# Mutations in a minibinder designed against a bacterial NifU domain protein

The target was a bacterial NIF system FeS cluster assembly NifU C-terminal domain-containing protein.

Target sequence: MVKREFDEVEKVLEKIRPALKDHQGSLKIVNIEDGVVYLQFVGGCSDCPVVDVSLKNVVDIALKGNLNWVRKVEILPSKIELS

Starting binder sequence: SMLMEARRVRRTLKIAKRIAERDPHGKDNMAIRLAIKIAESMINTVEKAPETSEDARLLLTIATLILMNVTQELADIAARN

Co-folded model of the target and the binder:
């Protein structure tokens, strides 16, 4: 289960990560739950809405196109403060 | 063949890139140009890989899907203008 899903997602992300590196920093997996993959961009321009939309579409295509169990991909804000 | 598919995708990406660069000020065109650069990087990897590489076939699939999305977005922009 969850460990296998993390490994499968990470494998796909590793293949696309070089193509993303110059534009958005690094992707990390925050959580996988019920077919939803939660990701976060680290070290990139997290406040650039144009970049966020484009990269979300690329990652969505990559994961859904290669992992049939992926239902949805969510990109979380790079920094969330809860108080 | 995978290589011939990759070359076809690259040619189409070049056309899409030229269209997107005609109007560099639109935020949609900026996102499209970024997606094209990502797809081109994937195609670079595909062209260096053996024909039997499963990793390269995965990247070619992704690049092809990006191209289809970009082409649709450019057509939508043209219809508005």

All structures were predicted, and every binding outcome was computed from the modelled interfaces rather than measured.

## 1. I66W

The first mutation replaced I66, in helix 3 of the binder, which packed against target V58 and I61. With I66W applied, predicted binding went down, and the starting design remained the baseline. The variant could not be placed reliably on the target. Tryptophan was probably too bulky for a hydrophobic patch that suited isoleucine.

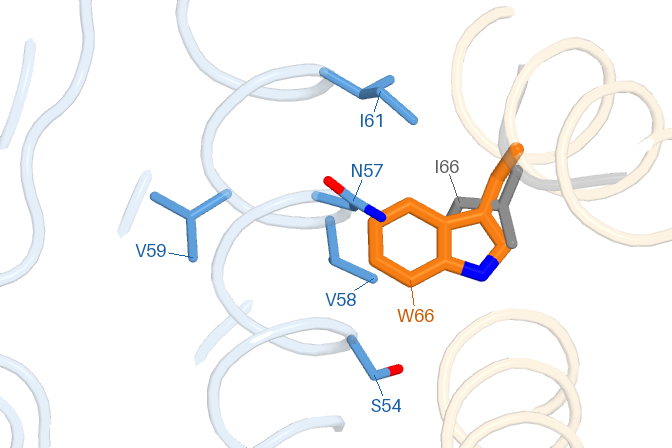
I66W laid onto the earlier design's pose, with the old side chain in gray, the new one in orange and target residues, including V58 and I61, in blue. Dashes in these pictures mark polar contacts in a single prediction; the text follows the consensus of the predictions, so the two can differ.

## 2. L34D

Binder L34, in helix 2, lay against target H23 and V51. The L34D variant was predicted to perform worse than the baseline. Its binding mode was uncertain. A short, charged aspartate would be expected to lose the leucine's nonpolar packing and to be costly to bury beside a valine.

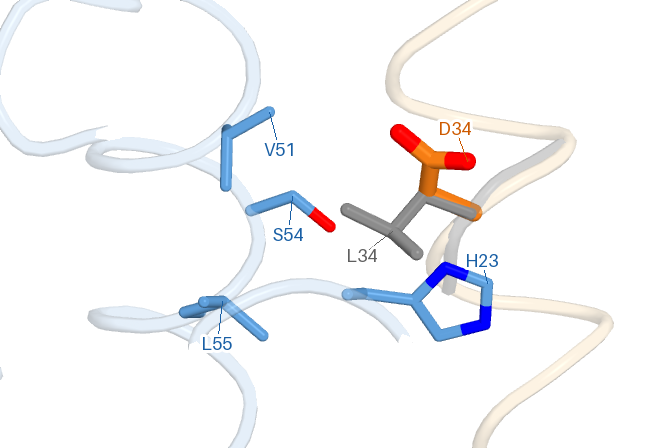
L34D overlaid on the earlier design's pose, with target H23, V51, S54 and L55.

## 3. E73Q

Binder E73, in helix 3, made only glancing contact with target N57. Relative to the baseline, E73Q was predicted to bind better, and it was carried forward. Q73 still only grazed N57, so the contacts did not explain the gain. Removing a negative charge at the edge of the interface may have helped.

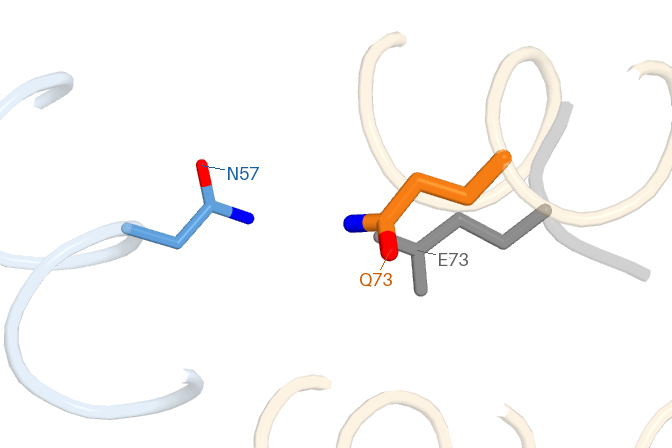
E73Q beside target N57.

## 4. L58N

Binder L58, in helix 3, rested on target K15 and N66. The prediction flagged L58N as probably far looser than the baseline. No dependable bound arrangement emerged. Leucine can pack along the hydrocarbon part of a lysine side chain, a role for which the polar asparagine was probably ill suited.

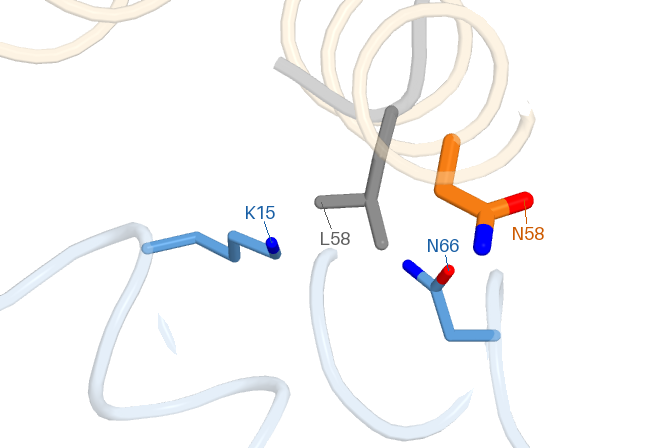
L58N with target K15 and N66.

## 5. I62W

Binder I62, in helix 3, sat against target A62. When I62W was introduced, computed binding fell sharply. The position of the binder on the target became uncertain. Packing against a residue as small as alanine tends to bring two helices close together, which probably left too little room for an indole ring.

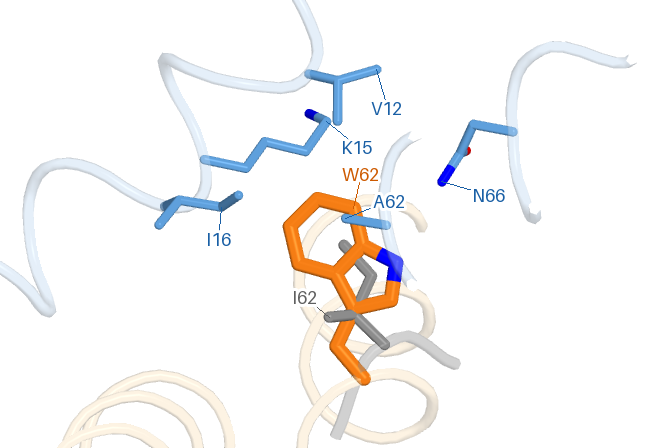
I62W with target A62 and nearby V12, K15, I16 and N66.

## 6. D55P

Binder D55, in helix 3, packed against target K15 and formed a salt bridge with it. Against the target, the modelled D55P variant performed far worse than the baseline. It gave no reliable complex. Proline cannot pair with the lysine's charge and also tends to disrupt helices, and this trial could not separate the two effects.

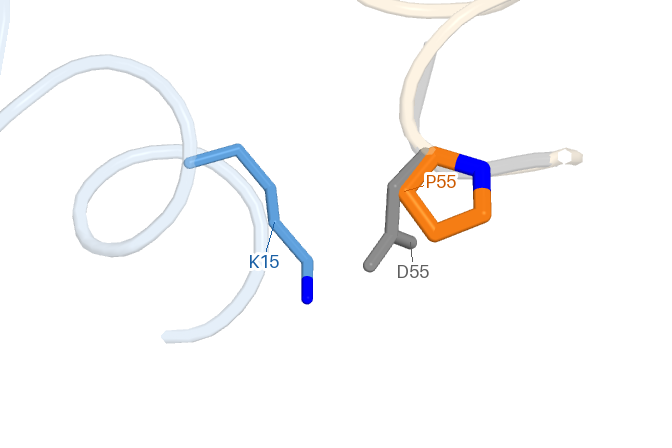
D55P superimposed on the earlier design's pose, beside target K15.

## 7. L34D

L34D was tried again, now on the baseline carrying E73Q, in which binder L34 contacted target H23, V51 and S54. Relative to this baseline, the variant was predicted to bind worse. Its placement was again unresolved, suggesting that aspartate suited this site poorly with either residue at binder position 73.

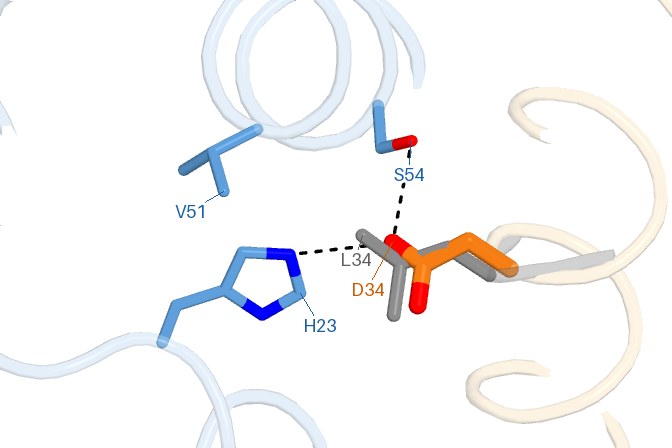
L34D with target H23, V51 and S54.

## 8. L34Q

The same helix 2 leucine, in contact with target H23, V51 and S54, was next changed to glutamine. L34Q was flagged as likely to be much looser than the baseline. No well-defined binding mode was found. Because a neutral amide was also disfavored, the loss of hydrophobic packing explained the results at this position better than charge alone. The contacts did not show why glutamine cost more than aspartate.

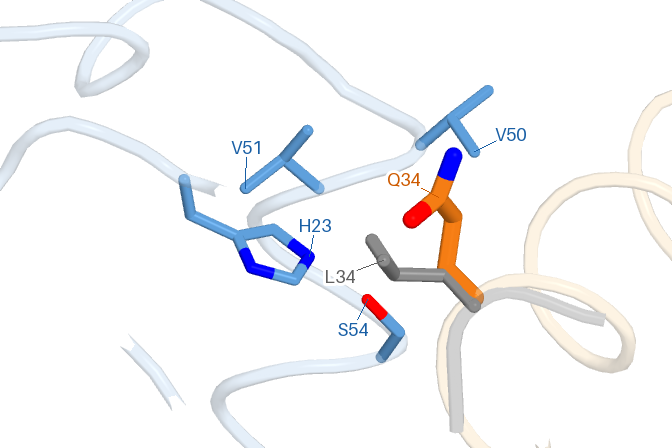
L34Q with target H23, V50, V51 and S54.

## 9. K37H

Binder K37, in helix 2, had no consistent contact with the target. With K37H applied, predicted binding stayed about flat, and the mutation was not kept. H37 packed against target H23, but this added contact apparently contributed too little to matter.

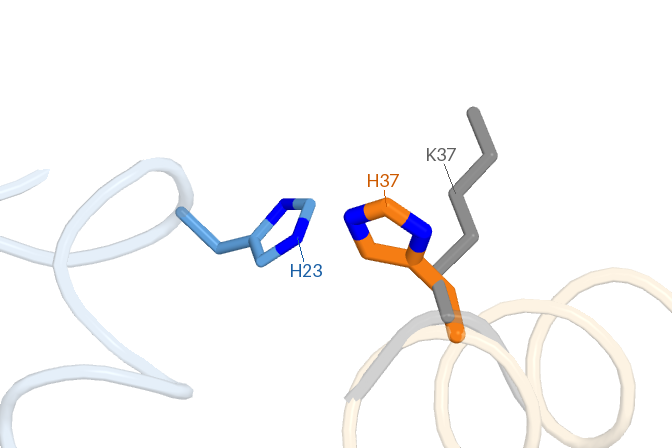
K37H beside target H23.

## 10. N69M

Binder N69, in helix 3, hydrogen-bonded to target N57 and packed against target I61. The N69M variant was predicted to perform on par with the baseline and was not retained. M69 lay against both residues without the hydrogen bond. The extra packing may have roughly offset the lost polar interaction.

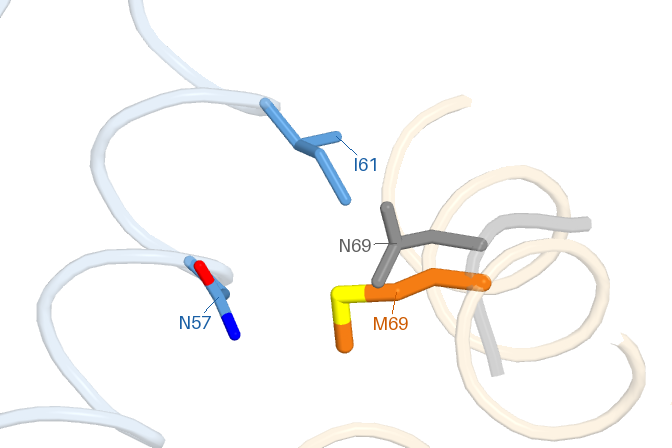
N69M with target N57 and I61.

## 11. E54G

Binder E54, in helix 3, made no persistent contact with the target. Relative to the baseline, E54G was computed to bind worse. The variant had no trustworthy placement, and no direct contact of E54 accounted for the decline. Glycine favors helices poorly and may have loosened the segment that presented binder D55 and L58 to the target.

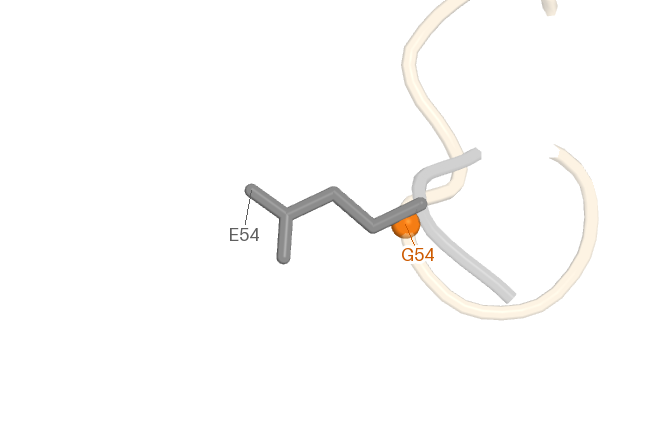
E54G, with no target residue close enough to be drawn.

## 12. I38P

Binder I38, in helix 2, packed against target L20 and V58. I38P was flagged in the prediction as far looser than the baseline. The complex could not be modelled with confidence. Proline lacks the backbone NH needed for helical hydrogen bonding, so it probably distorted helix 2 as well as giving up hydrophobic contact.

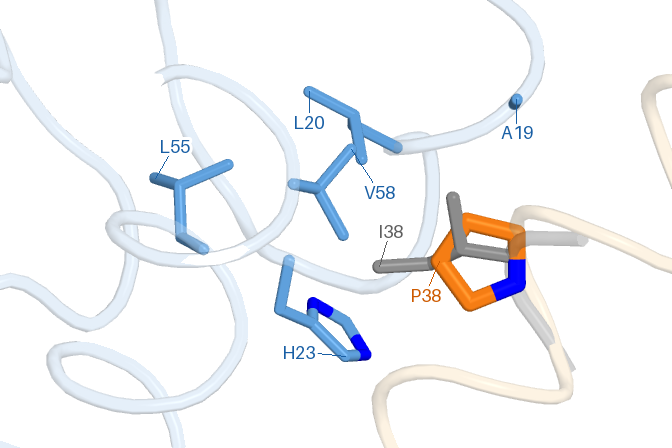
I38P with target A19, L20, H23, L55 and V58.

## 13. D55Q

Binder D55, the helix 3 salt-bridge partner of target K15, was changed to glutamine. With D55Q in place, expected binding dropped steeply. No convincing bound structure was obtained. Glutamine is well tolerated in helices, so the lost negative charge was the simplest explanation common to this result and that of D55P.

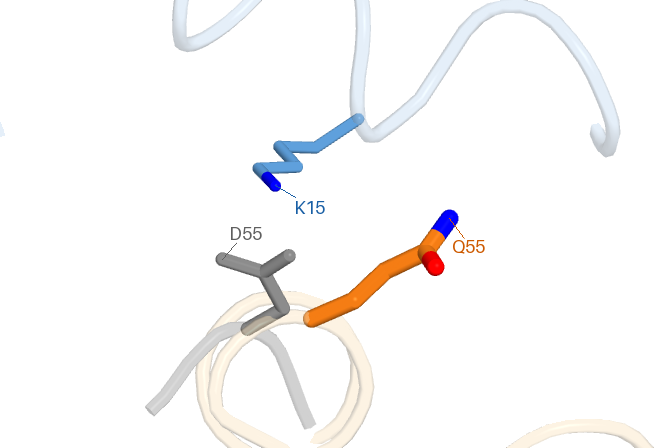
D55Q beside target K15.

## 14. K27F

In the baseline, binder K27, in helix 2, only brushed target V50. Against the target, the K27F variant was predicted to perform far better, and K27F+E73Q became the baseline.

F27 packed against target P49, V50 and V53. Further along the helix, binder K37 gained a backbone hydrogen bond with target H23, binder I38 gained contact with target A19, and binder S41 hydrogen-bonded to target D22. The aromatic ring probably covered a nonpolar patch that lysine had matched poorly, and it may have helped seat the rest of helix 2.

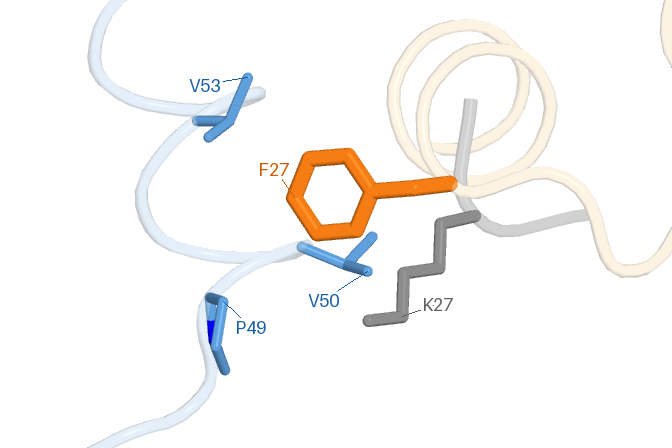
K27F with target P49, V50 and V53.

## 15. A31L

Binder A31, in helix 2, shared a backbone hydrogen bond with target S54. Relative to the baseline, A31L was predicted to bind far worse. The variant lacked a clear position on the target. The backbone bond implied a close approach between the chains, and leucine probably reached too far for the space available.

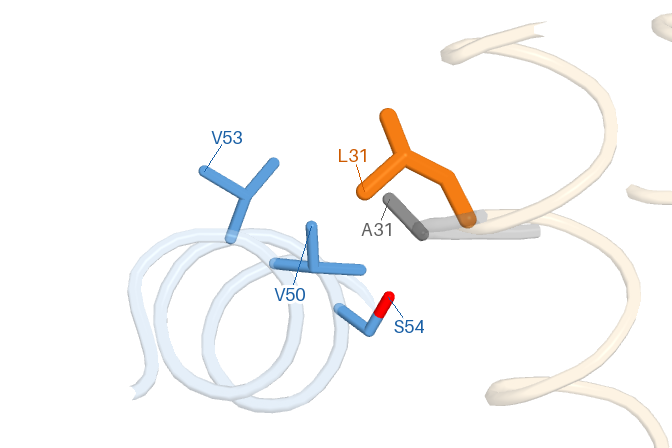
A31L with target V50, V53 and S54.

## 16. I62Y

Binder I62, still packed from helix 3 against target A62, was changed to tyrosine. The calculation flagged I62Y as probably much looser than the baseline. As with tryptophan, the bound arrangement was uncertain. Together, the two results suggested that this site could not accommodate a large aromatic side chain.

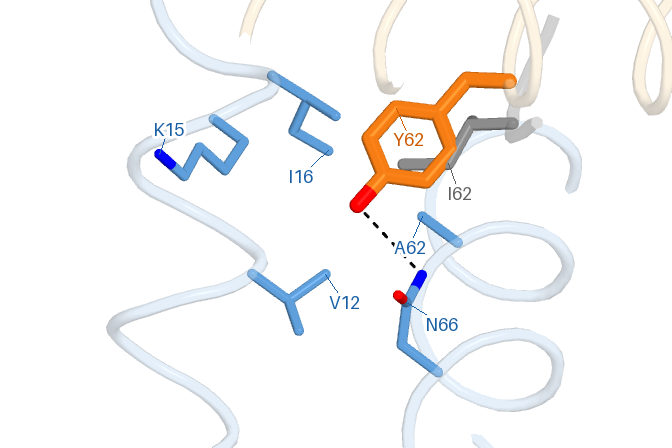
I62Y with target A62 and nearby V12, K15, I16 and N66.

## 17. A31V

Binder A31, with its backbone hydrogen bond to target S54, was next changed to valine. When A31V was applied, predicted binding went up, and the mutation joined the baseline.

V31 kept the hydrogen bond and packed against target V50, V53 and S54. Binder A35 gained a backbone hydrogen bond to target S54, while binder N69 lost its hydrogen bond to target N57. Valine apparently filled a small space that alanine had left partly empty and leucine had overcrowded.

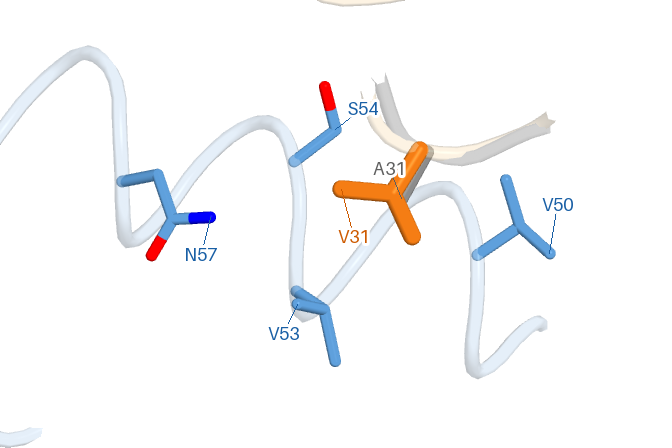
A31V with target V50, V53, S54 and N57.

## 18. I38K

Binder I38, in helix 2, now contacted target A19, L20, H23 and V58. The modelled I38K variant performed far worse than the baseline. No reliable interface was predicted. Unlike proline, lysine is compatible with a helix, so the likely cause was the replacement of isoleucine's packing by a charge in a largely nonpolar site.

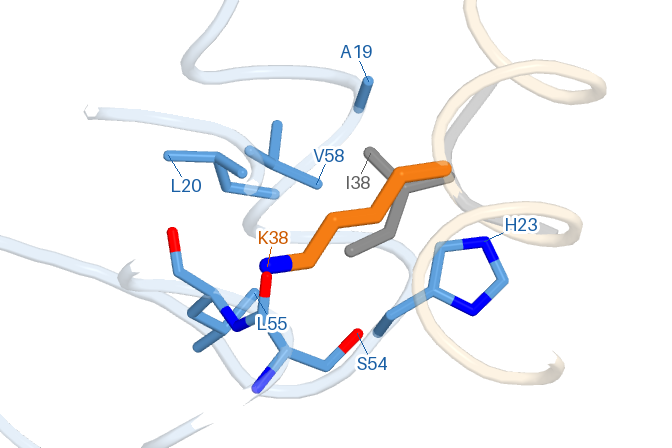
I38K laid onto the earlier design's pose, with target residues including A19, L20, H23 and V58.

## Final design and interface preferences

The best design overall was K27F+A31V+E73Q. It was predicted to bind far better than the starting design, and its interface was modelled with confidence.

Final binder sequence: SMLMEARRVRRTLKIAKRIAERDPHGFDNMVIRLAIKIAESMINTVEKAPETSEDARLLLTIATLILMNVTQQLADIAARN

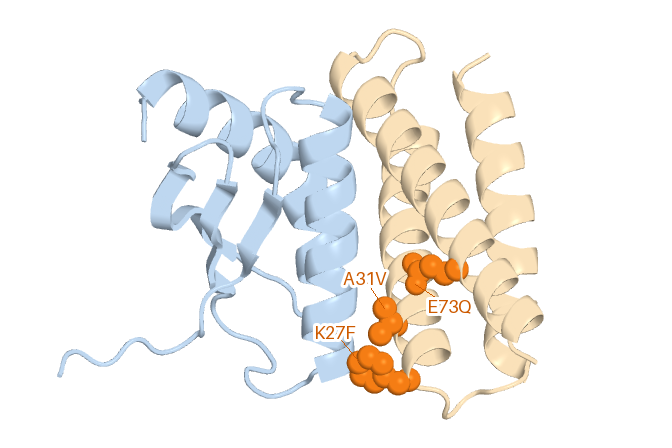
The whole final complex, with the target in pale blue, the binder in pale orange and the side chains changed by K27F+A31V+E73Q as orange spheres.

The predictions favored a closely fitted, mostly hydrophobic face formed by binder helices 2 and 3. On helix 2, they favored phenylalanine at 27 over target P49, V50 and V53, a compact valine at 31 beside target S54, leucine at 34 against target H23 and V51, and isoleucine at 38 against target L20 and V58. On helix 3, they favored aliphatic side chains: leucine at 58 against target K15 and N66, isoleucine at 62 against target A62, and isoleucine at 66 against target V58 and I61. Binder M30, M42, L59 and L65 added to the packing but were not varied.

Among the binder's polar positions, the predictions favored aspartate at 55 to pair with target K15, and glutamine over glutamate at 73. Binder K37 and S41 supplied hydrogen bonds around target D22 and H23, although histidine at 37 was tolerated when tried, as was methionine at 69.

The binder changes to avoid, according to the predictions, were polar or charged residues at 34, 38 and 58, large aromatics at 62 and 66, a side chain as long as leucine at 31, loss of the charge at 55, and proline or glycine within the binding helices.